# Shaping a minibinder against a fungal SAP domain-containing protein

The starting design is a 63-residue minibinder that rests its first two helices and nearby loops against a SAP domain-containing protein from Dothideomycetes.

Target: MAPTPSTTPSKTTNTTPKVPASSAASPGKEEIKDRLNRQENRTKAVNTNNIARVTNSQLTSADEKLQPLYSLKTNRPLDNFPPTAKNISRLSDIQLDAMLSGLEADRTGSKEQKVERLRMHLGLKPNPP

Starting design: QLGFESEEAFFYYEQLREIREILKARGRPLSPSELVDAFARLNFDNPDAAKYAKEAKKHLEAQ

This is the structural model for those sequences.
């Protein structure tokens, strides 16, 4: 029996998930503990990123230090996080994809679209059209 | 216990309180109304944030 969903959740809600009772499966105690730890880490990362997003929205200069975002997958700061908004344009496409993957965000589109998506997660205003 | 109606409301209150302290330390304090408005707008993909913002605001104002 393999009741584990294989689909990566695409929801970005901050709600605390409720773990349903599993009456038909008997995963080991270590597997249950691992799933709970991953969910706790994800909730902590969402919390950290909500705080960072609002904090960054109040910055007035592209040279000010950004509050870093955390990976929802690991609850650690994103690798190669740009220290200021000015540095966002220096990210490679590979770095952008890794950061968006850690945020569980859409990675499709042009590099410019990915940059705007990252800016939205950071709480920065969109570039004018 | 701060008398919150739900654990989600308390969860969002803690985030708003942290934001307030960070912004105050950076010299950019926001009022409870401004914090709640910014939080709801910037967490646009989470309707629960907007839903619980009013309760969280009351607790921020009580500080």
């Amino acid at each position: 029996m393999a009741p584990t969903p294989s689909t990566t959740p695409s929801k970005t809600t901050n709600t605390t998930p409720k773990v349903p009772a599993s009456s038909a499966a008997s995963p080991g105690k270590e597997e249950i503990k691992d799933r709970l730890n991953r969910q706790e880490n994800r909730t902590k990362a969402v919390n950290t990123n909500n705080i960072a997003r609002v904090t960054n929205s109040q910055l007035t200069s592209a040279d000010e230090k950004l509050q870093p975002l955390y990976s929802l997958k690991t609850n650690r700061p994103l690798d190669n996080f740009p220290p200021t908004a000015k540095n966002i344009s220096r990210l490679s496409d590979i770095q952008l994809d890794a950061m968006l993957s850690g945020l569980e965000a859409d990675r499709t589109g042009s590099k410019e679209q990915k940059v705007e998506r990252l800016r939205m997660h950071l709480g920065l205003k969109p570039n004018p059209p | 216990q701060l008398g919150f109606e739900s654990e989600e409301a308390f969860f969002y209150y803690e985030q708003l309180r942290e934001i307030r302290e960070i912004l105050k330390a950076r010299g950019r304090p926001l009022s409870p109304s401004e914090l709640v408005d910014a939080f709801a707008r910037l967490n646009f993909d989470n309707p629960d944030a907007a839903k619980y913002a009013k309760e969280a605001k009351k607790h921020l104002e009580a500080q």

The binder's helix 1 runs along target N47 to Q58, the following loop reaches target T60 and E64, and helix 2 lies over target N50 to S57. Structures and outcomes all come from computer prediction, with nothing measured in a lab. Each candidate carries binder mutations and is compared with the parent, the best design so far.

## The two contacting helices

Q: What do E8P and Q15E do in helix 1?

A: Predicted affinity is lower. Binder Q15 hydrogen-bonds to target N50, whereas glutamate only lies against target N47 and I51. Position 8 makes no lasting contact, but proline can disrupt a helix, so either mutation could be responsible.

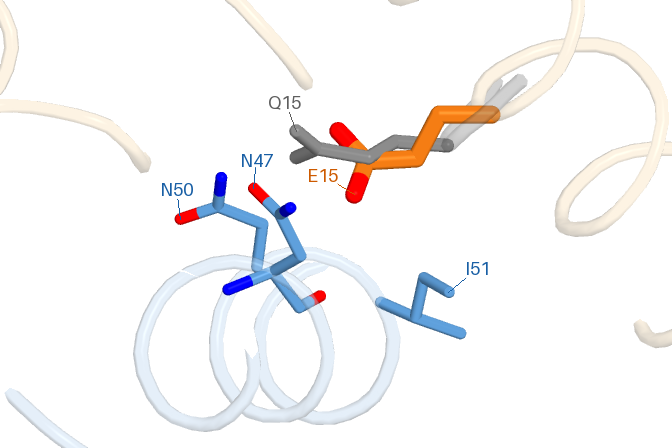
Q15E near target N47, N50 and I51, with the old side chain gray, the new one orange and target residues blue. In every panel, a dashed line is a polar contact in that particular model; a bond that most other predictions lack is treated as absent in the text.

Q: How does a candidate with L23I and A38E fare?

A: The modelled interface deteriorates sharply. Binder L23 touches target T55 and Q58, but isoleucine, which branches nearer the backbone, keeps only Q58. E38 adds charge while merely grazing the target, and hydrogen bonds from binder R26 to the target K65 backbone and from binder R28 to target T60 disappear.

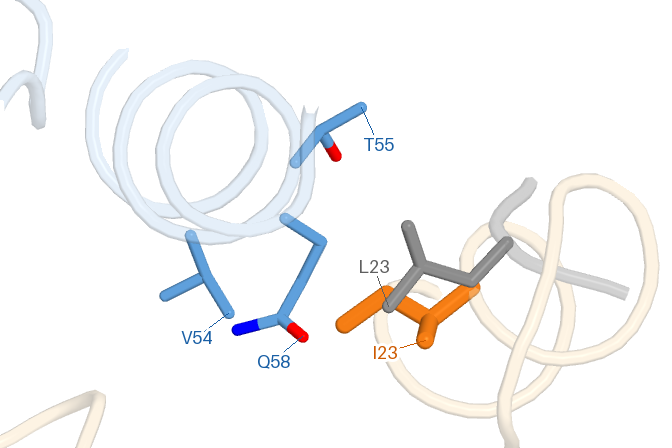
L23I beside target V54, T55 and Q58.

Q: What about A38T with L42Y in helix 2?

A: The pair is predicted to be strongly deleterious. Binder T38 presses on target V54, which alanine only brushes. Y42 gives up leucine's contact with V54 but gains a backbone hydrogen bond to target R53. The larger side chains may crowd this face.

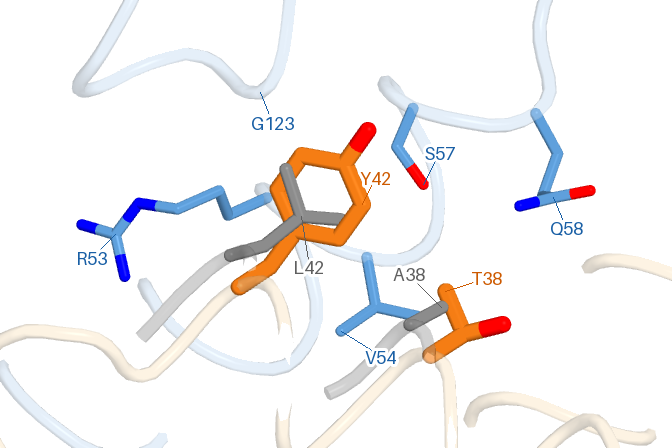
L42Y and A38T with target R53, V54, S57, Q58 and G123.

Q: What follows from L42N and F44L?

A: Predicted affinity is higher, and this candidate becomes the parent. Binder N42 stays against target R53 and trades leucine's other packing for a hydrogen bond to target S57, plausibly a good match for this polar patch. L44 loses phenylalanine's contact with target M120, and neither mutation can be credited alone.

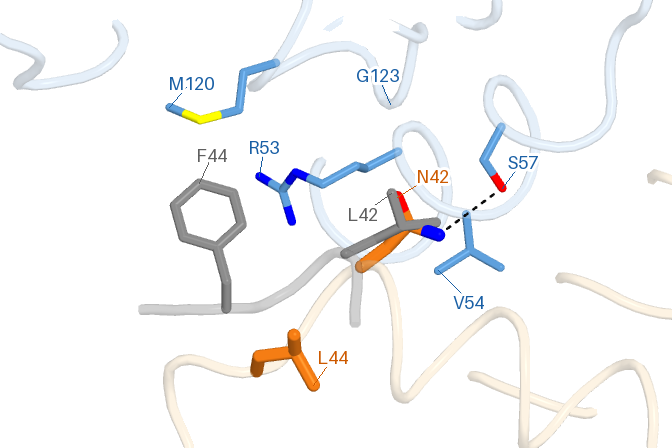
L42N and F44L with target R53, V54, S57, M120 and G123.

## Helix 1 and its neighbours

Q: How does the parent respond to I22Y and L30Q?

A: They are expected to hurt badly, and no reliable pose emerges. In the parent, binder I22 skims target I51, T55 and Q67, while binder L30 rests on target Q58. Tyrosine may be too bulky and glutamine too polar, but without a pose this is conjecture.

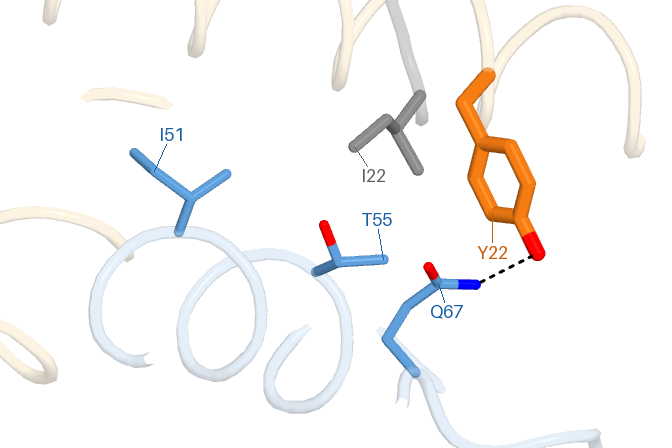
I22Y near target I51, T55 and Q67.

Q: What happens with Q15L and A38V?

A: Predicted affinity is much lower. Binder L15 still touches target N47 and I51, but cannot make the hydrogen bond to N47 that glutamine makes in this parent. V38 leans on target V54 and Q58, so the extra packing evidently does not rescue the pair.

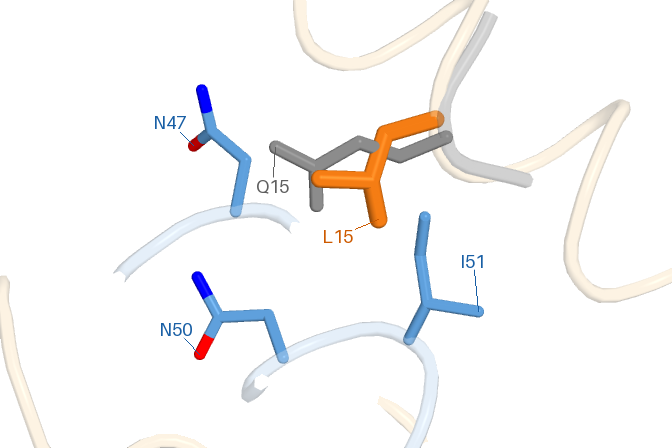
Q15L beside target N47, N50 and I51.

Q: Where do E18I and L30S lead?

A: The modelled interface deteriorates. Binder I18 touches target I51 just as glutamate does, while the small S30 loses leucine's contact with target Q58. Binder Q15 also drops its hydrogen bond to target N47, and these losses may explain the decline.

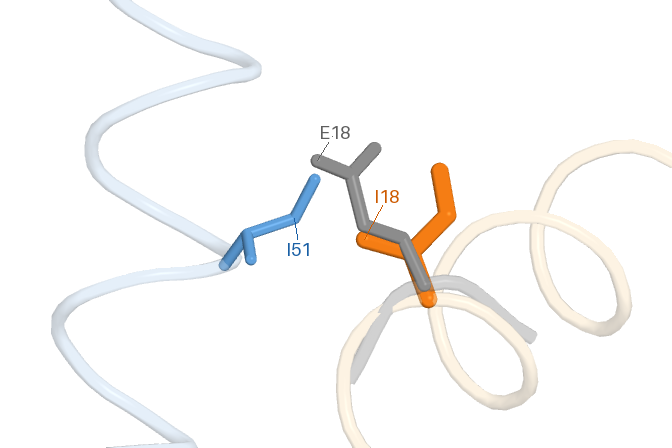
E18I next to target I51.

Q: And E18L together with R26H?

A: This is expected to hurt greatly. Binder R26 lies along target L59 and donates a hydrogen bond to the target K65 backbone. Histidine, probably too short for that reach, only grazes target Q67. L18 also makes less contact with target I51 than glutamate does.

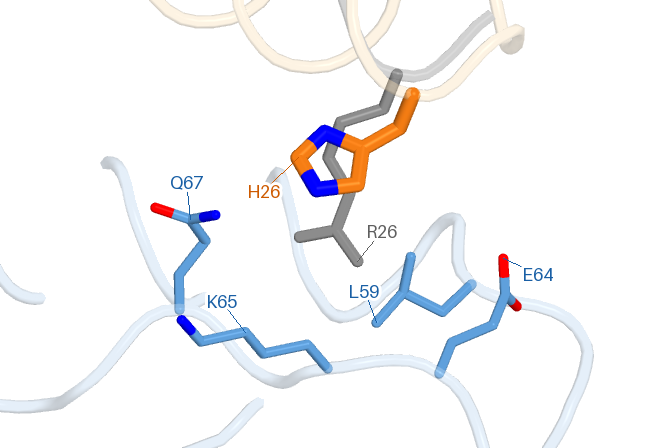
R26H with target L59, E64, K65 and Q67.

Q: What comes of I19T and N42G?

A: The pair is predicted to be neutral, so the parent stays. Binder T19 keeps target V54 but loses I51, and G42 gives up the hydrogen bond to target S57, suggesting that bond is dispensable. Binder Q15 regains a hydrogen bond to target N50, which may compensate.

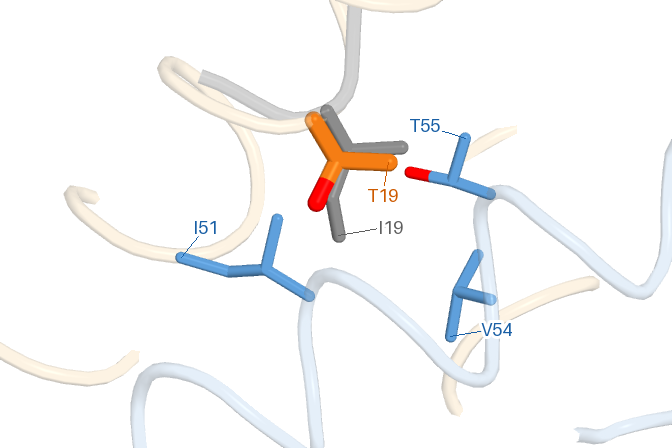
I19T beside target I51, V54 and T55.

Q: What is the effect of Q15T and I22T?

A: Predicted affinity is essentially unchanged, and the parent is kept. Binder T15 loses target I51, but its hydroxyl can preserve the hydrogen bond to target N47. T22 settles against target T55, which isoleucine only skims. An uncharged polar side chain seems to suit position 15.

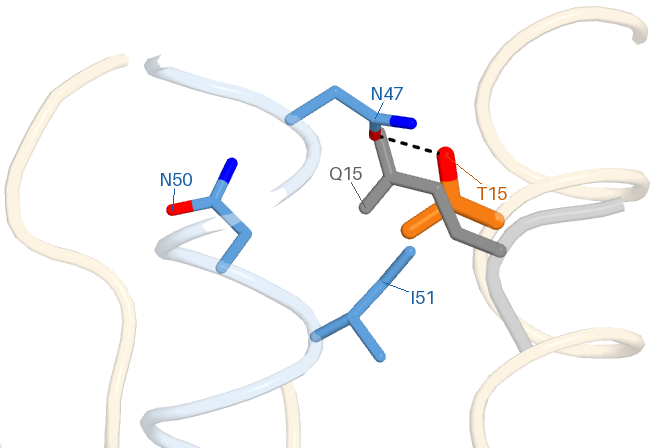
Q15T beside target N47, N50 and I51.

Q: How do I19V and P47T play out?

A: The modelled interface improves, and both are carried forward. Binder V19 covers target I51 and V54 as isoleucine does, and binder Q15 gains a hydrogen bond to target N50. Binder position 47 has no stable contact before or after, so the contacts leave the source of the gain unclear.

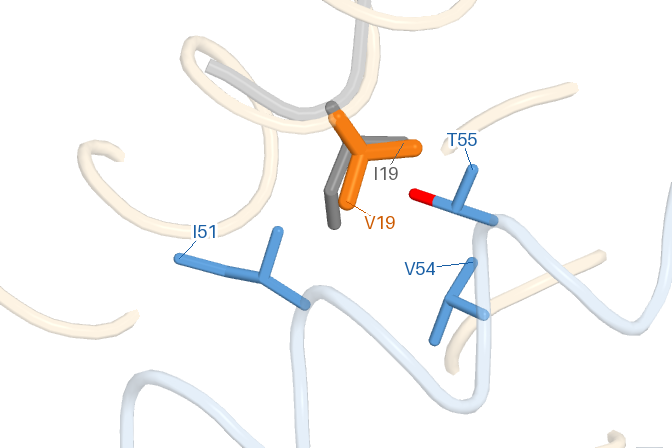
I19V beside target I51, V54 and T55.

## Around target N50 and I51

Q: What do F39Y and D45G bring?

A: They are predicted to be beneficial, giving a new parent. Binder Y39 keeps phenylalanine's packing against target N50 and V54 and adds a hydrogen bond to N50. Position 45 stays off the target, but glycine may let the loop adjust, since binder N46 now touches target V46 and hydrogen-bonds to N50. Either mutation may contribute.

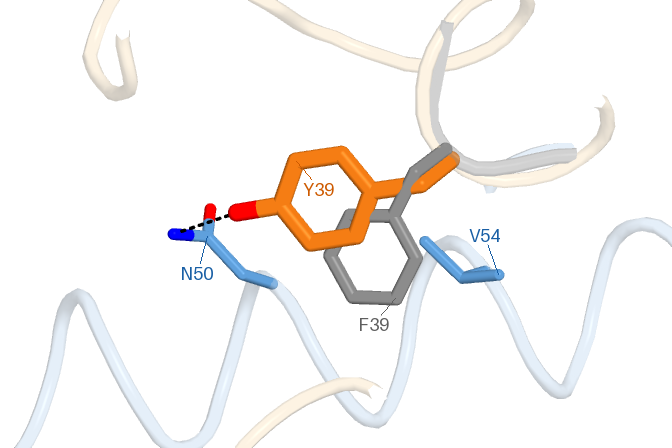
F39Y with target N50 and V54.

Q: How do E18D and L23I affect helix 1?

A: The modelled interface deteriorates severely, leaving no trustworthy pose. In the parent, binder E18 touches target I51 and binder L23 meets target T55 and Q58. Aspartate is shorter than glutamate and isoleucine branches differently from leucine, so either may spoil the fit.

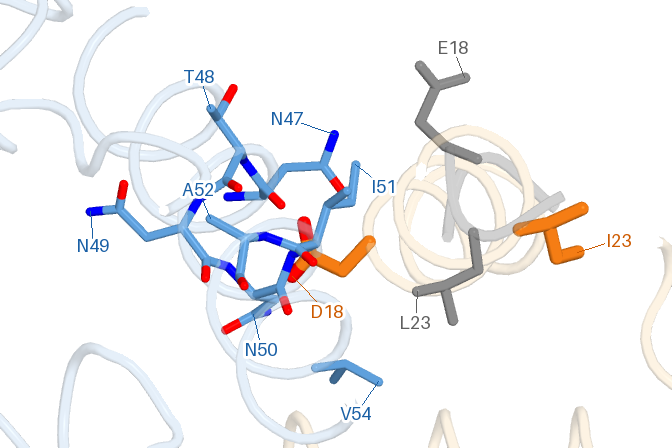
L23I and E18D, laid onto the parent's pose, with target N47 through A52 and V54.

Q: What about L44Y and N46D in the loop after helix 2?

A: Predicted affinity is lower. In this parent, binder L44 nestles against target R53, M120 and H121, while tyrosine keeps only M120. Binder D46 loses asparagine's contact with target V46 and its hydrogen bond to target N50, perhaps because a carboxylate cannot donate one as an amide can.

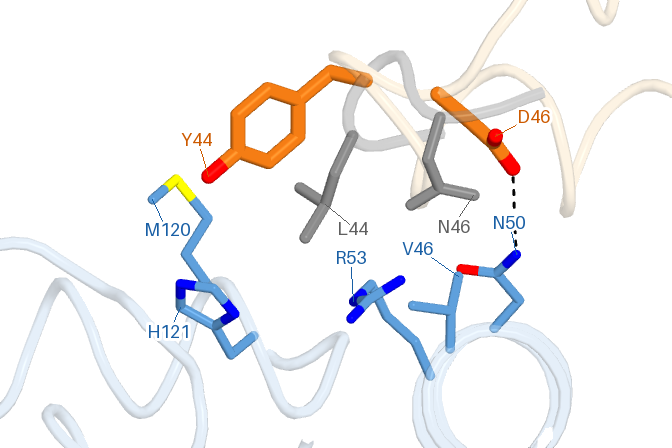
L44Y and N46D with target V46, N50, R53, M120 and H121.

## Around target T55 and Q67

Q: What results from V19R and I22A?

A: The combination is predicted to be highly deleterious. Binder R19 keeps valine's contacts and adds hydrogen bonds to target T55 and Q67, while A22 loses the packing isoleucine now has there. The pose shifts, and binder Q15 and Y39 lose their hydrogen bonds to target N50. Arginine's length may push the binder out of place.

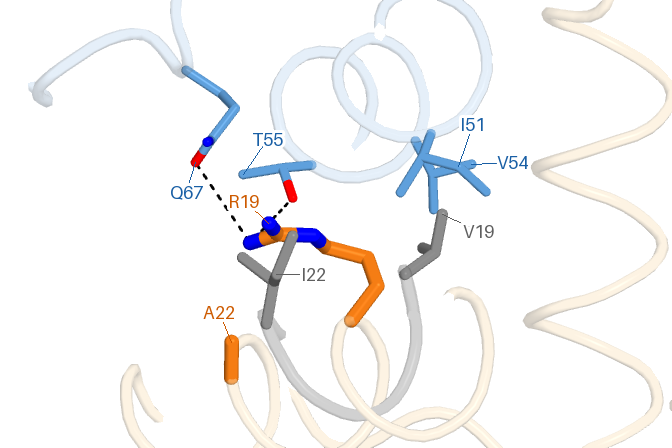
V19R and I22A with target I51, V54, T55 and Q67.

Q: How does a candidate with L23K and R26Y compare?

A: Predicted affinity is far lower, and the model finds no convincing pose. Lysine puts a charge where binder L23 meets target T55 and Q58. Tyrosine probably cannot reproduce the hydrogen bonds from binder R26 to target Q67 and the K65 backbone.

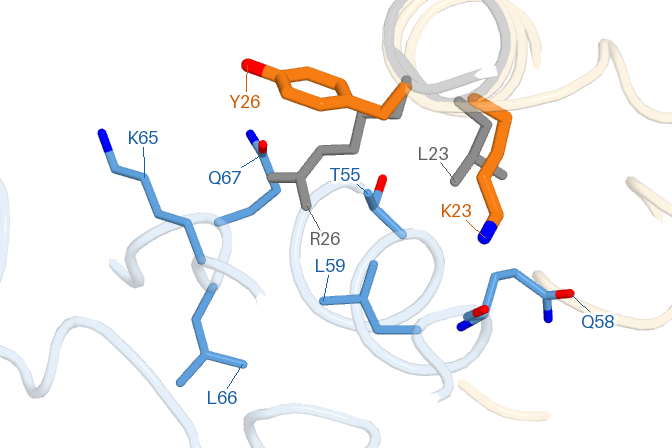
R26Y and L23K, laid onto the parent's pose, with target T55, Q58, L59, K65, L66 and Q67.

## The whole interface

The best design carries I19V, F39Y, L42N, F44L, D45G and P47T. Its predicted affinity is much higher than the starting design's, and its interface is modelled with confidence.

Final design: QLGFESEEAFFYYEQLREVREILKARGRPLSPSELVDAYARNNLGNTDAAKYAKEAKKHLEAQ

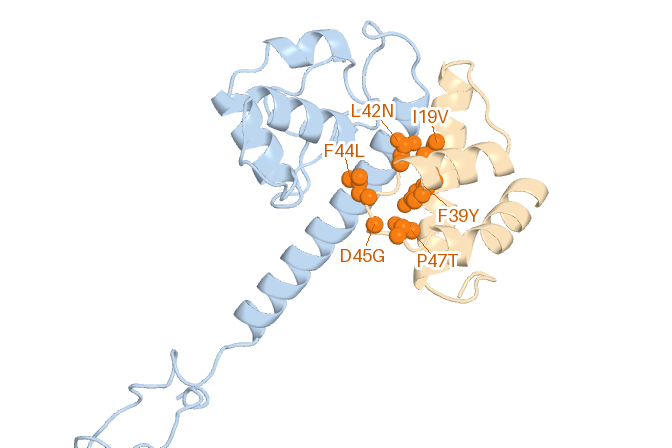
The final complex, with the target pale blue, the binder pale orange and side chains that differ from the start as orange spheres.

Mutations come in pairs, so preferences at single positions are inferences. The predictions favor compact nonpolar packing on target I51, V54, T55 and Q58, supplied by binder V19, I22, L23 and L30, with binder E18 also against I51. Threonine appears tolerable at binder positions 19 and 22.

Around target N47 and N50, they favor uncharged hydrogen-bonding side chains: binder Q15, Y39, N46 and T47. Binder N42 suits target R53 and S57, although glycine seems tolerated, and binder L44 fits against target M120 and H121. At the other end, they favor keeping the long binder arginines: R26 for target Q67 and the K65 backbone, and R28 for target T60 and a salt bridge with E64.

The predictions argue against enlarging binder A38, putting bulky side chains at binder positions 19, 22 or 42, introducing acids at 15 or 46, and replacing binder E18, L23, R26 or L30.